Designing a nanobody against a PemK/MazF family toxin

The target is a PemK/MazF family toxin from a type II toxin-antitoxin system, and the binder is a nanobody of 119 residues. Every structure and binding outcome here is computed rather than measured.

Target sequence: MNNKYELGDIVWVKNILNKQSSININHLFVIISNNGEAIPVEYFGFVVSSNLSKSKFNSKFEYNEPLNKSSSNHLIKDSIVKCDVPYNIKSSEINYKIGSVDIEDLLRFLNSYKKFLKSN

Starting nanobody: QVQLQESGGGLVQAGGSLRLSCAASGTISRFDAFGWYRQAPGKQREWVAGILFPVFTTYADFVKGRFTISRDNAKNTVFLQMNSLKPEDTAVYYCNRKIGGGGKGYPPWGKGTQVTVSS

Co-folded model of the target and the binder:
């Protein structure tokens, strides 16, 4: 039974359409919005990827932010968060929460997204 | 092909209000992020407001609570409610979707809608 998820939760999502490849994938996401609802039916999230070749120091990946493994986030590998490719995630697509990011990380991801929105 | 059409501009006195509309066609209604932008004569186009989901909104610092971006999914339309307008808000206003994931630029810009604020 799915529970309400909070901002900063890292969740495993099954069978969600990858916007870039147009095929369904299973992946980790950081929840960044629950649409302001008391009982959300969908969430907004950023992809968490362990492929560090996509770090933001490559200009192609300007809005990717690092997310190193920690005791609270329960990542098994240092990762990146793709802050310019938001996903709508239905509550029914979330399998389980693995951990959470701290408030400083969450604000950094949101700031990167804001920079993306402001870019020309 | 996705098309966006801006409307709702006009001439208004300082302190007045306008509501801009951005109607989207086709499947673009599935896109999560939209922005309003403006361009005054002789200046670069600048970002005004963005919306992600119906409730996650963000604004340029100069807005200072005067504008509200919103989205009506049933009408496939994004709005910009502009209150307490000032002469410096005079510009052509554009809407567009923001494409991420390493993609460059924007879909083609529309003609925009002129907002003119008289003192």
């Amino acid at each position: 039974m799915n529970n309400k998820y909070e901002l900063g939760d890292i969740v495993w999502v099954k069978n969600i359409l990858n916007k870039q490849s147009s095929i369904n994938i299973n992946h980790l996401f950081v929840i960044i919005s629950n649409n302001g609802e008391a009982i959300p039916v969908e969430y907004f999230g950023f992809v968490v990827s362990s492929n560090l070749s996509k770090s933001k120091f490559n200009s192609k990946f300007e809005y990717n932010e690092p997310l190193n493994k920690s005791s609270s986030n329960h990542l098994i590998k240092d990762s990146i968060v793709k802050c310019d490719v938001p996903y709508n995630i239905k509550s029914s697509e979330i399998n389980y929460k693995i951990g959470s990011v701290d408030i400083e990380d969450l604000l950094r991801f949101l700031n990167s997204y804001k920079k993306f929105l402001k870019s020309n | 092909q996705v098309q966006l059409q801006e409307s709702g501009g006009g001439l208004v006195q300082a302190g007045g209000s306008l509501r801009l509309s951005c109607a989207a066609s086709g499947t673009i209604s599935r896109f999560d992020a939209f922005g309003w932008y403006r361009q005054a004569p002789g200046k670069q186009r600048e970002w005004v407001a963005g919306i992600l989901f119906p409730v996650f909104t963000t604004y340029a610092d100069f807005v200072k609570g005067r504008f509200t971006i919103s989205r009506d999914n049933a009408k496939n339309t994004v709005f910009l409610q502009m209150n307490s307008l000032k002469p410096e808000d005079t510009a052509v206003y554009y809407c567009n979707r923001k494409i991420g994931g390493g993609g460059k630029g924007y879909p083609p810009w529309g003609k925009g809608t002129q907002v003119t604020v008289s003192s």

Numbering is sequential along each chain, without an antibody scheme, and mutations always belong to the binder. The site includes a target helix running through Leu110, Tyr113 and Leu117, the tail after it, strand residues Phe44 and Asn88, and nearby loops. Initially the binder's Trp47 and Phe56 lie against the helix, while its Leu52 touches target Phe44, Pro86 and Tyr113. Each variant is built from and compared with the best design so far, called the reference.

Does the binder bind the target better with Arg30Thr/Phe53Pro/Lys98Thr?

Result: No, predicted binding is worse. In the reference, binder Phe53 in CDR2 rests on target Phe44 and Asn88, Lys98 in CDR3 hydrogen-bonds to target Phe116 and Ser119, and Arg30 in CDR1 grazes target Leu17. The variant cannot be placed reliably, so the cost of shortening these side chains is only inferred.

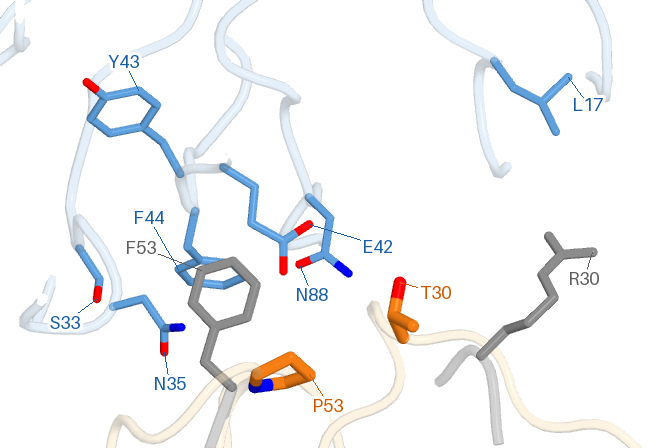
Phe53Pro and Arg30Thr near target Glu42, Phe44 and Asn88, with old side chains gray, new ones orange and target residues blue. The close-ups each come from a single predicted structure, whose polar contacts are dashed; the text follows the consensus of the predictions, so the two can differ.

Consider Asp32Val/Tyr59Leu/Gly101Gln. Does it raise, lower, or preserve binding?

Result: It lowers predicted binding. Binder Asp32 and Tyr59 only brush the target, whereas the backbone of Gly101 in CDR3 hydrogen-bonds to target Gln20 and Asp84. Glycine's flexibility may permit that approach, but the variant has no dependable pose to check.

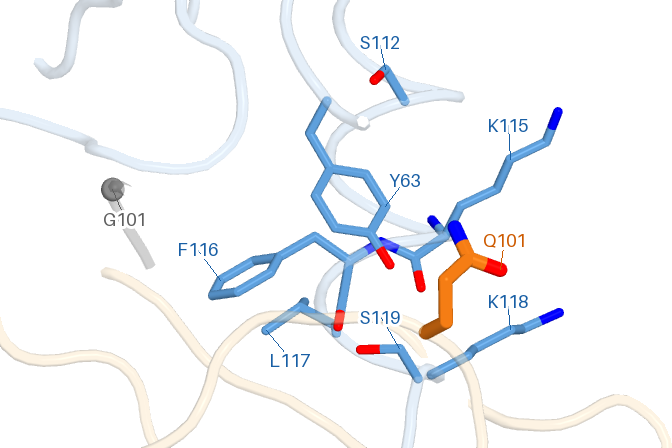
Gly101Gln overlaid on the earlier pose, with target Tyr63, Lys115 and Phe116.

Suppose someone swaps in Phe56Lys/Ile99Phe/Tyr106Asp. Is that an upgrade for binding?

Result: No, a predicted downgrade. Binder Phe56 normally sits against target Leu110 and Tyr113, Tyr106 holds the target's tail at Ser119 and Asn120, and Ile99 skims target Phe116. Trading aromatic rings for charges plausibly spoils this packing, although the new arrangement is uncertain.

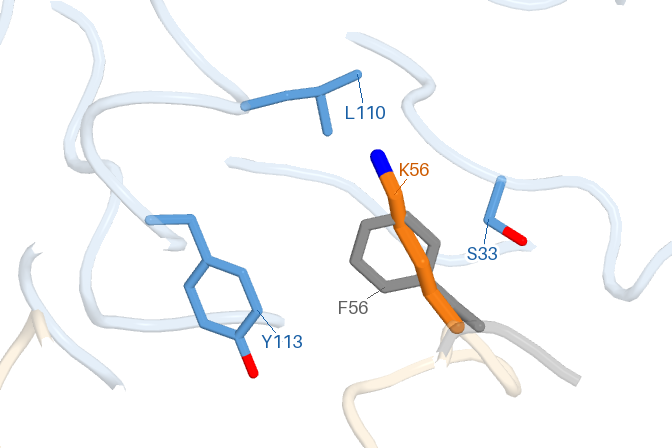
Phe56Lys overlaid on the earlier pose, with target Ser33, Leu110 and Tyr113.

Where does Phe31Asp/Val55Asp/Thr58Val land relative to the reference?

Result: Far above it in predicted binding. Binder Phe31 has no steady partner, but Asp31 forms a salt bridge and a backbone hydrogen bond with target Lys19, bonds to the backbone of target Asn88, and fits against target Phe44 and Tyr87. Val58, with a methyl replacing threonine's hydroxyl, turns a glancing contact with target Lys114 and Leu117 into packing. Asp55 gives up valine's contact with target Asn35.

The pose also shifts, pairing binder Arg30 with target Glu42 and bringing Phe56 against target Lys114 and Leu117. This variant alone cannot divide the credit. All three mutations carry forward into the new reference.

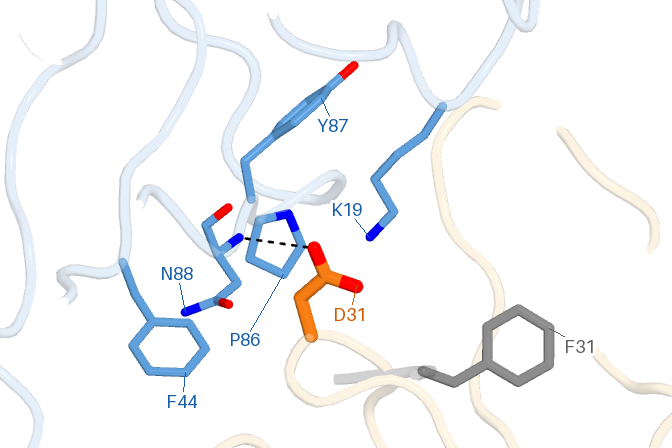
Phe31Asp with target Lys19, Phe44, Tyr87 and Asn88.

Is Phe53Gly/Val58Asp/Tyr106Glu an upgrade over the reference?

Result: No, it is a large predicted downgrade. It removes the binder's rings from target Ser33 and Phe44 and from the tail, and puts a charge where Val58 meets target Leu117. Any of these could hurt, and no trustworthy pose emerges to distinguish them.

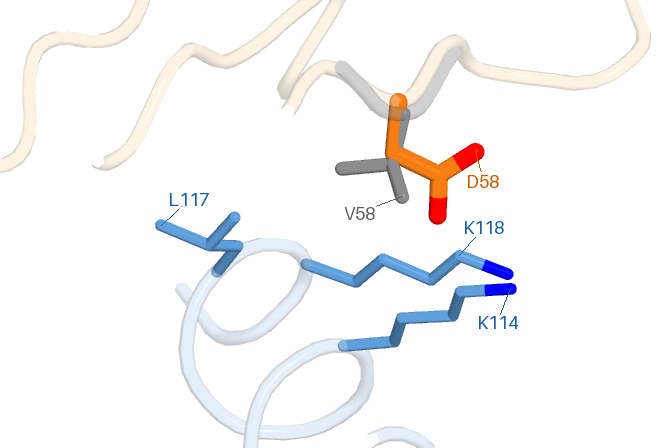
Val58Asp overlaid on the earlier pose, with target Lys114, Leu117 and Lys118.

Does Asp31Lys/Gly50Val/Pro54Leu gain or lose affinity?

Result: It loses a great deal of predicted affinity. Binder position 31 turns positive where it paired with target Lys19, which suggests repulsion. Positions 50 and 54, in light contact with target Leu117 and Asn35 respectively, also grow bulkier. The resulting contacts are unresolved.

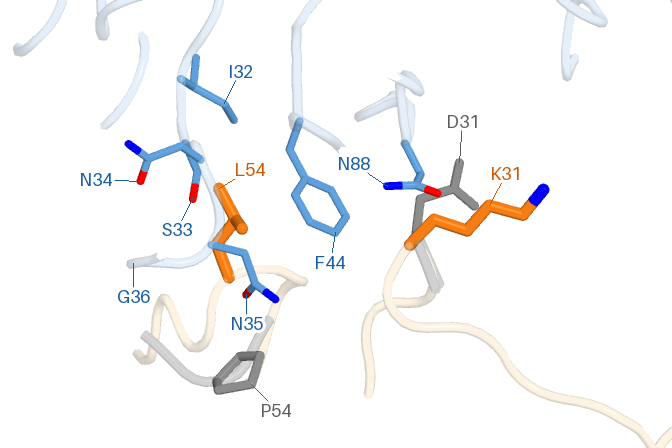
Asp31Lys and Pro54Leu overlaid on the earlier pose, with target Asn35, Phe44 and Asn88.

Does the binder bind better with Asp31Trp/Val58Leu/Gly101Asp?

Result: No, predicted binding is far worse. With no reliable placement, we can only infer why. Tryptophan cannot keep the salt bridge to target Lys19, leucine may crowd target Lys114 and Leu117, and binder Asp101 brings a like charge toward target Asp84.

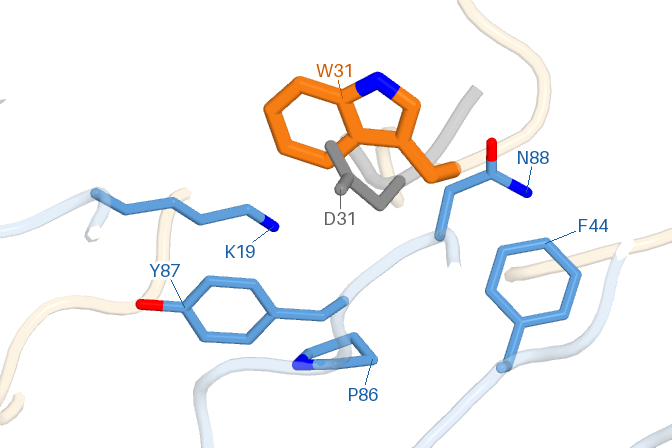
Asp31Trp with target Lys19, Phe44, Tyr87 and Asn88.

Consider Gly102Gln. Does it raise, lower, or preserve binding?

Result: It raises predicted binding, and the variant becomes the reference. Binder Gly102 scarcely reaches target Lys60 and Asp84, and Gln102 has no lasting partner, so the contacts do not explain the gain.

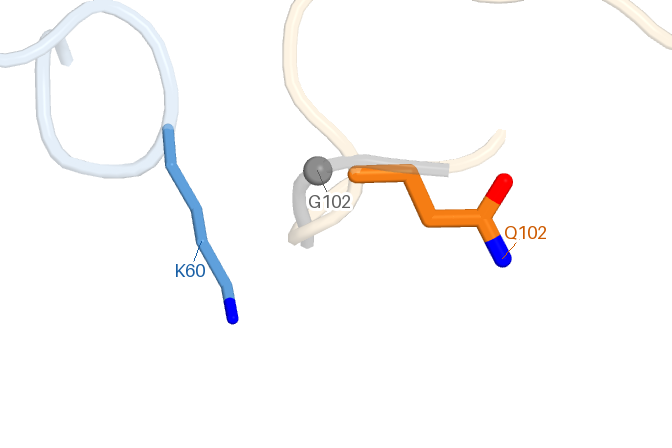
Gly102Gln with target Lys60.

Suppose Gly101Pro goes in. Is that an upgrade?

Result: No, a predicted downgrade. Proline restricts the backbone and lacks an amide hydrogen, and the binder's backbone bond to target Asp84 disappears. Pro101 instead meets target Lys60 and Tyr63, and Gln102 picks up target Phe61, Asn64 and Asp84, but Tyr106 lets go of the target's tail. The new contacts apparently do not repay the losses.

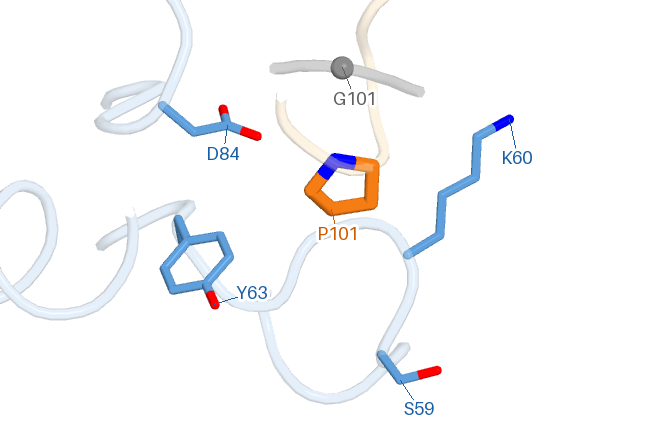
Gly101Pro with target Lys60, Tyr63 and Asp84.

Where does Asp31Phe land relative to the reference?

Result: Far below it in predicted binding. Binder Phe31 touches only target Asn88, losing the hydrogen bonds, the salt bridge to target Lys19 and the fit against target Phe44 and Tyr87. This reversion isolates Asp31 as an important contributor, probably because a small acid suits both the nearby charge and the exposed backbone.

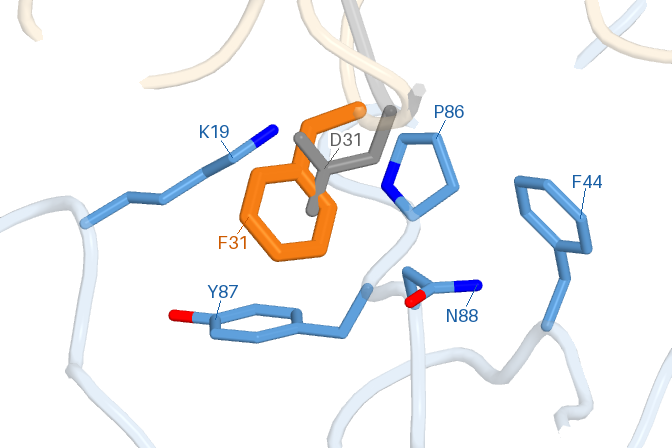
Asp31Phe with target Lys19, Phe44, Tyr87 and Asn88.

Is Arg30Lys/Asp31Asn/Tyr106Thr an upgrade over the reference?

Result: No, it is a computed downgrade. Binder Lys30 preserves the salt bridge to target Glu42. Neutral Asn31 keeps the bond to the backbone of target Asn88 but only packs against target Lys19, and Thr106 loses the tail. Either loss could account for the decline.

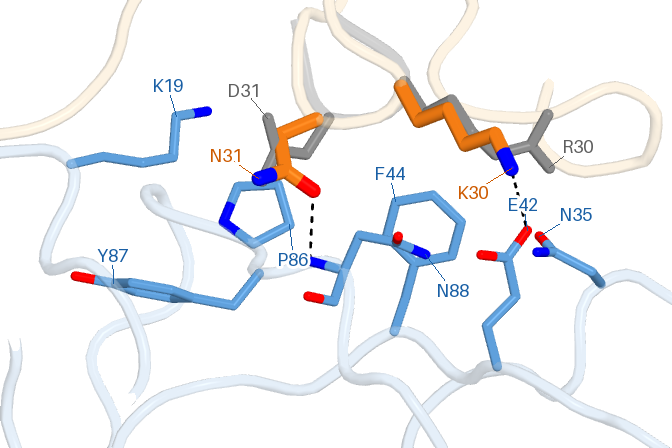
Asp31Asn and Arg30Lys with target Lys19, Glu42 and Asn88.

Does Asp31Phe/Gly103Glu/Tyr106Glu gain or lose affinity?

Result: It loses heavily in predicted affinity. No clear pose emerges. Asp31Phe is already costly alone, so we learn little about replacing binder Gly103, which has no stable contact, or Tyr106 at the target's tail.

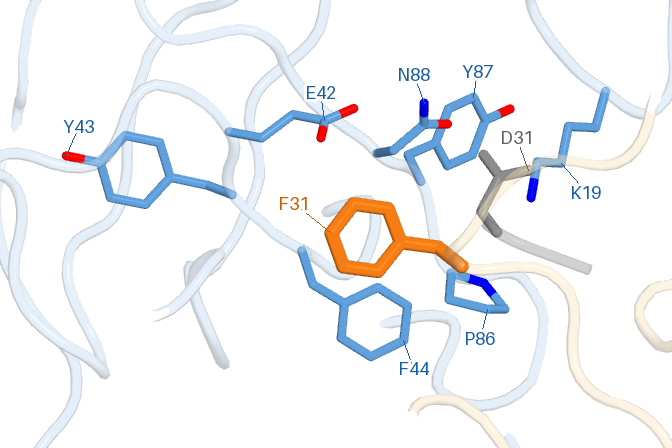
Asp31Phe with target Lys19, Glu42, Phe44 and Asn88.

Does the binder bind better with Asp31Phe/Phe56Asp/Lys104Ser?

Result: No, modelled binding is far worse. Besides losing Asp31, the binder trades the ring lying on target Tyr113, Lys114 and Leu117 for an acid that is probably costly to bury. Its Lys104 only grazes target Ser59 beforehand. The variant's placement is too uncertain to separate these effects.

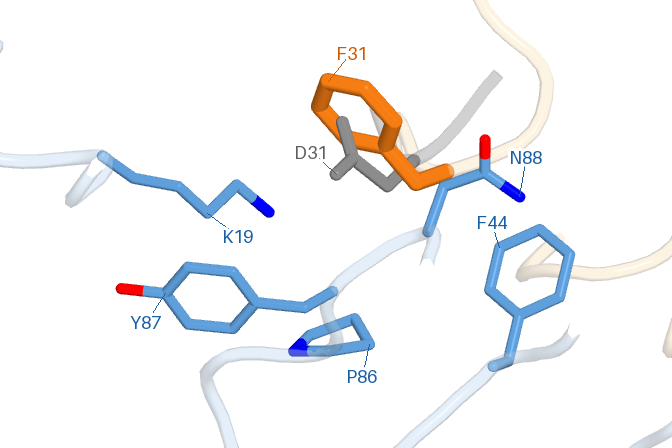
Asp31Phe overlaid on the earlier pose, with target Lys19, Phe44 and Asn88.

Consider Asp31Asn/Val58Asp/Tyr106Glu. Does it raise, lower, or preserve binding?

Result: It lowers predicted binding sharply. Binder Asn31 again lacks the salt bridge to target Lys19, and Glu106 does not hold the tail. Asp58 gains a salt bridge to target Lys118 but gives up packing on target Lys114 and Leu117. A new charge pair need not compensate for what is lost around it.

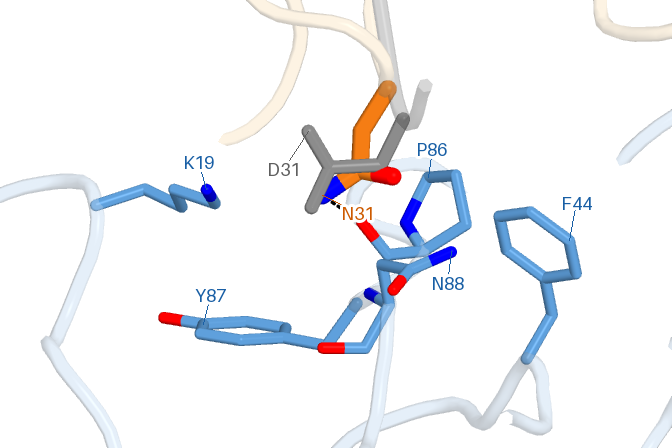
Asp31Asn with target Lys19, Tyr87 and Asn88.

Suppose someone swaps in Asp32Gln/Phe53Asn/Gln102Gly. Is that an upgrade?

Result: Yes, a predicted upgrade, and all three mutations enter the reference. Binder Asn53 stays against target Phe44 and replaces packing on target Ser33 with a hydrogen bond. Binder Asp55 also bonds to that serine, while Phe56 gains target Ile32 and leaves target Leu117. Position 32 has no steady partner before or after, and the restored Gly102 just brushes target Lys60 and Asp84. Better pairing with the serine hydroxyl is a plausible cause, but no mutation is isolated.

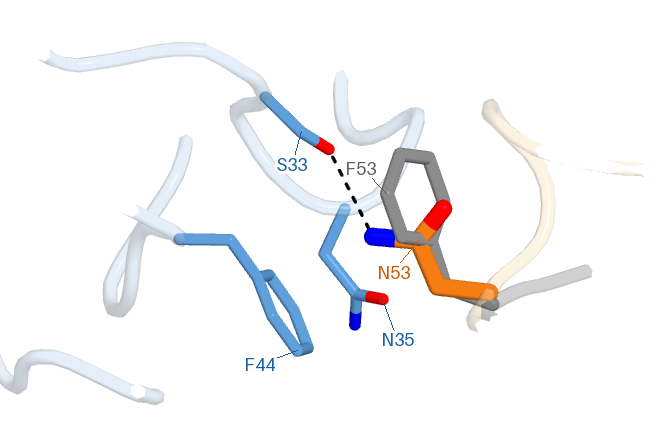
Phe53Asn with target Ser33, Asn35 and Phe44.

Where does Arg30Asp/Tyr59Phe/Gly101Asp land relative to the reference?

Result: Far below it in predicted binding. Acids replace the binder residues facing target Glu42 and Asp84, so repulsion is likely, although no convincing pose confirms it. Binder Tyr59 has only a faint contact with target Lys118 to lose.

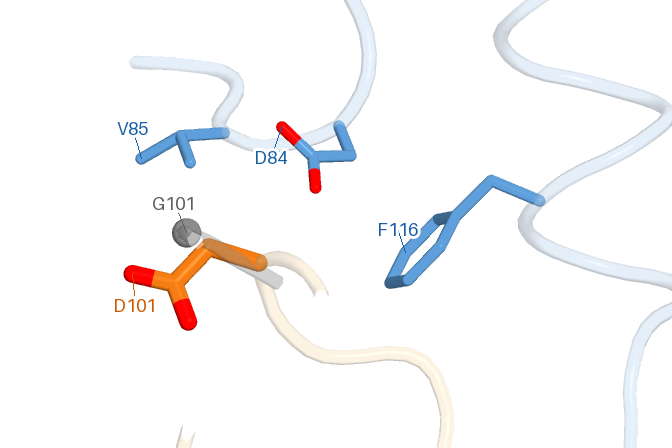
Gly101Asp overlaid on the earlier pose, with target Asp84, Val85 and Phe116.

Is Arg30Ser an upgrade over the reference?

Result: No, it is a large predicted downgrade. Binder Arg30 forms a salt bridge with target Glu42 and leans on target Asn88, while serine hardly reaches either. Binder Phe56 also loses target Ser33. This single mutation suggests that length and positive charge matter here.

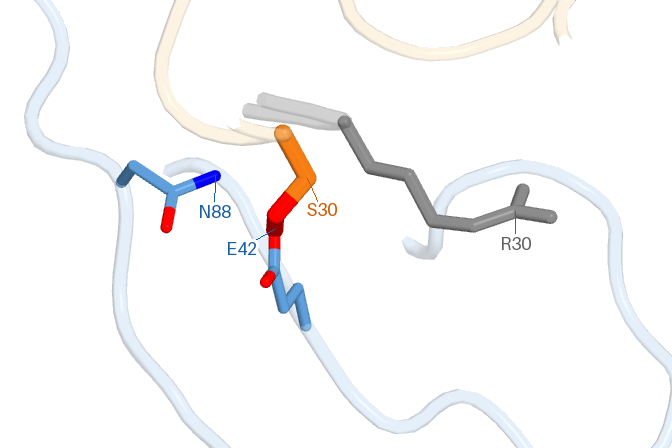
Arg30Ser with target Glu42 and Asn88.

Does Asp55Glu/Phe56Leu/Tyr59His gain or lose affinity?

Result: Neither; predicted affinity is about the same, and the reference stays. Binder Glu55 keeps hydrogen bonds to target Ser33 and Gly36 and adds the backbone of target Asn35. Leu56 retains only target Tyr113 from phenylalanine's broad footprint, and His59 loses a marginal touch on target Lys118. Gains and losses may cancel.

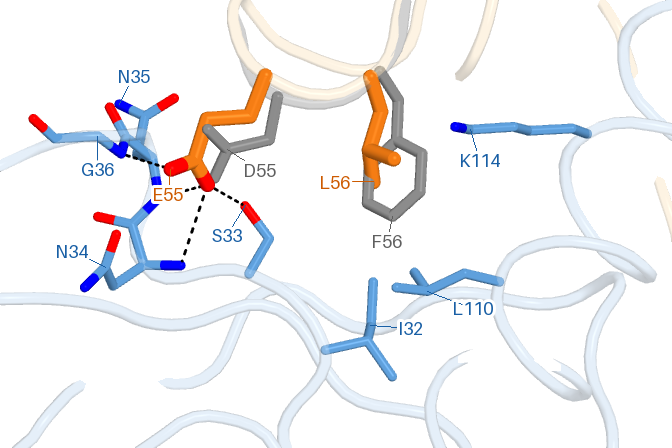
Phe56Leu and Asp55Glu with target Ser33, Asn35, Gly36 and Leu110.

The best design overall carries Phe31Asp/Asp32Gln/Phe53Asn/Val55Asp/Thr58Val. It is predicted to bind far better than the start, with a confidently modelled interface.

Final nanobody: QVQLQESGGGLVQAGGSLRLSCAASGTISRDQAFGWYRQAPGKQREWVAGILNPDFTVYADFVKGRFTISRDNAKNTVFLQMNSLKPEDTAVYYCNRKIGGGGKGYPPWGKGTQVTVSS

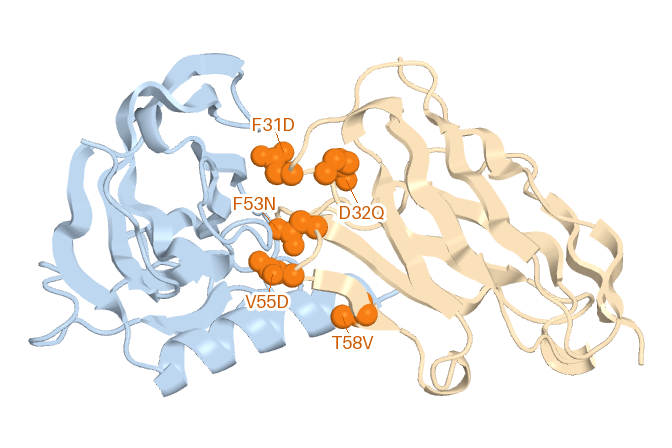
The whole final complex, with the target pale blue, the binder pale orange and side chains that differ from the start as orange spheres.

What, then, does this target want? The predictions most clearly favor complementary charges in CDR1: a long positive side chain at binder position 30 for target Glu42, and aspartate at 31 for target Lys19 and the backbone of target Asn88. Single mutations support both, as well as glycine over proline at binder position 101, beside target Asp84.

With less certainty, since these mutations come in groups, the predictions favor hydrogen-bonding side chains at binder positions 53 and 55 around target Ser33, a hydrophobic residue at 56 and valine at 58 against the helix, and tyrosine at 106 on the tail. Binder Trp47, Leu52 and Lys98 also carry the modelled interface, though none is tested alone. The predictions argue against removing the charges at binder positions 30 and 31, and against acids at 30, 56, 58, 101 or 106, which appear only in variants expected to bind more weakly.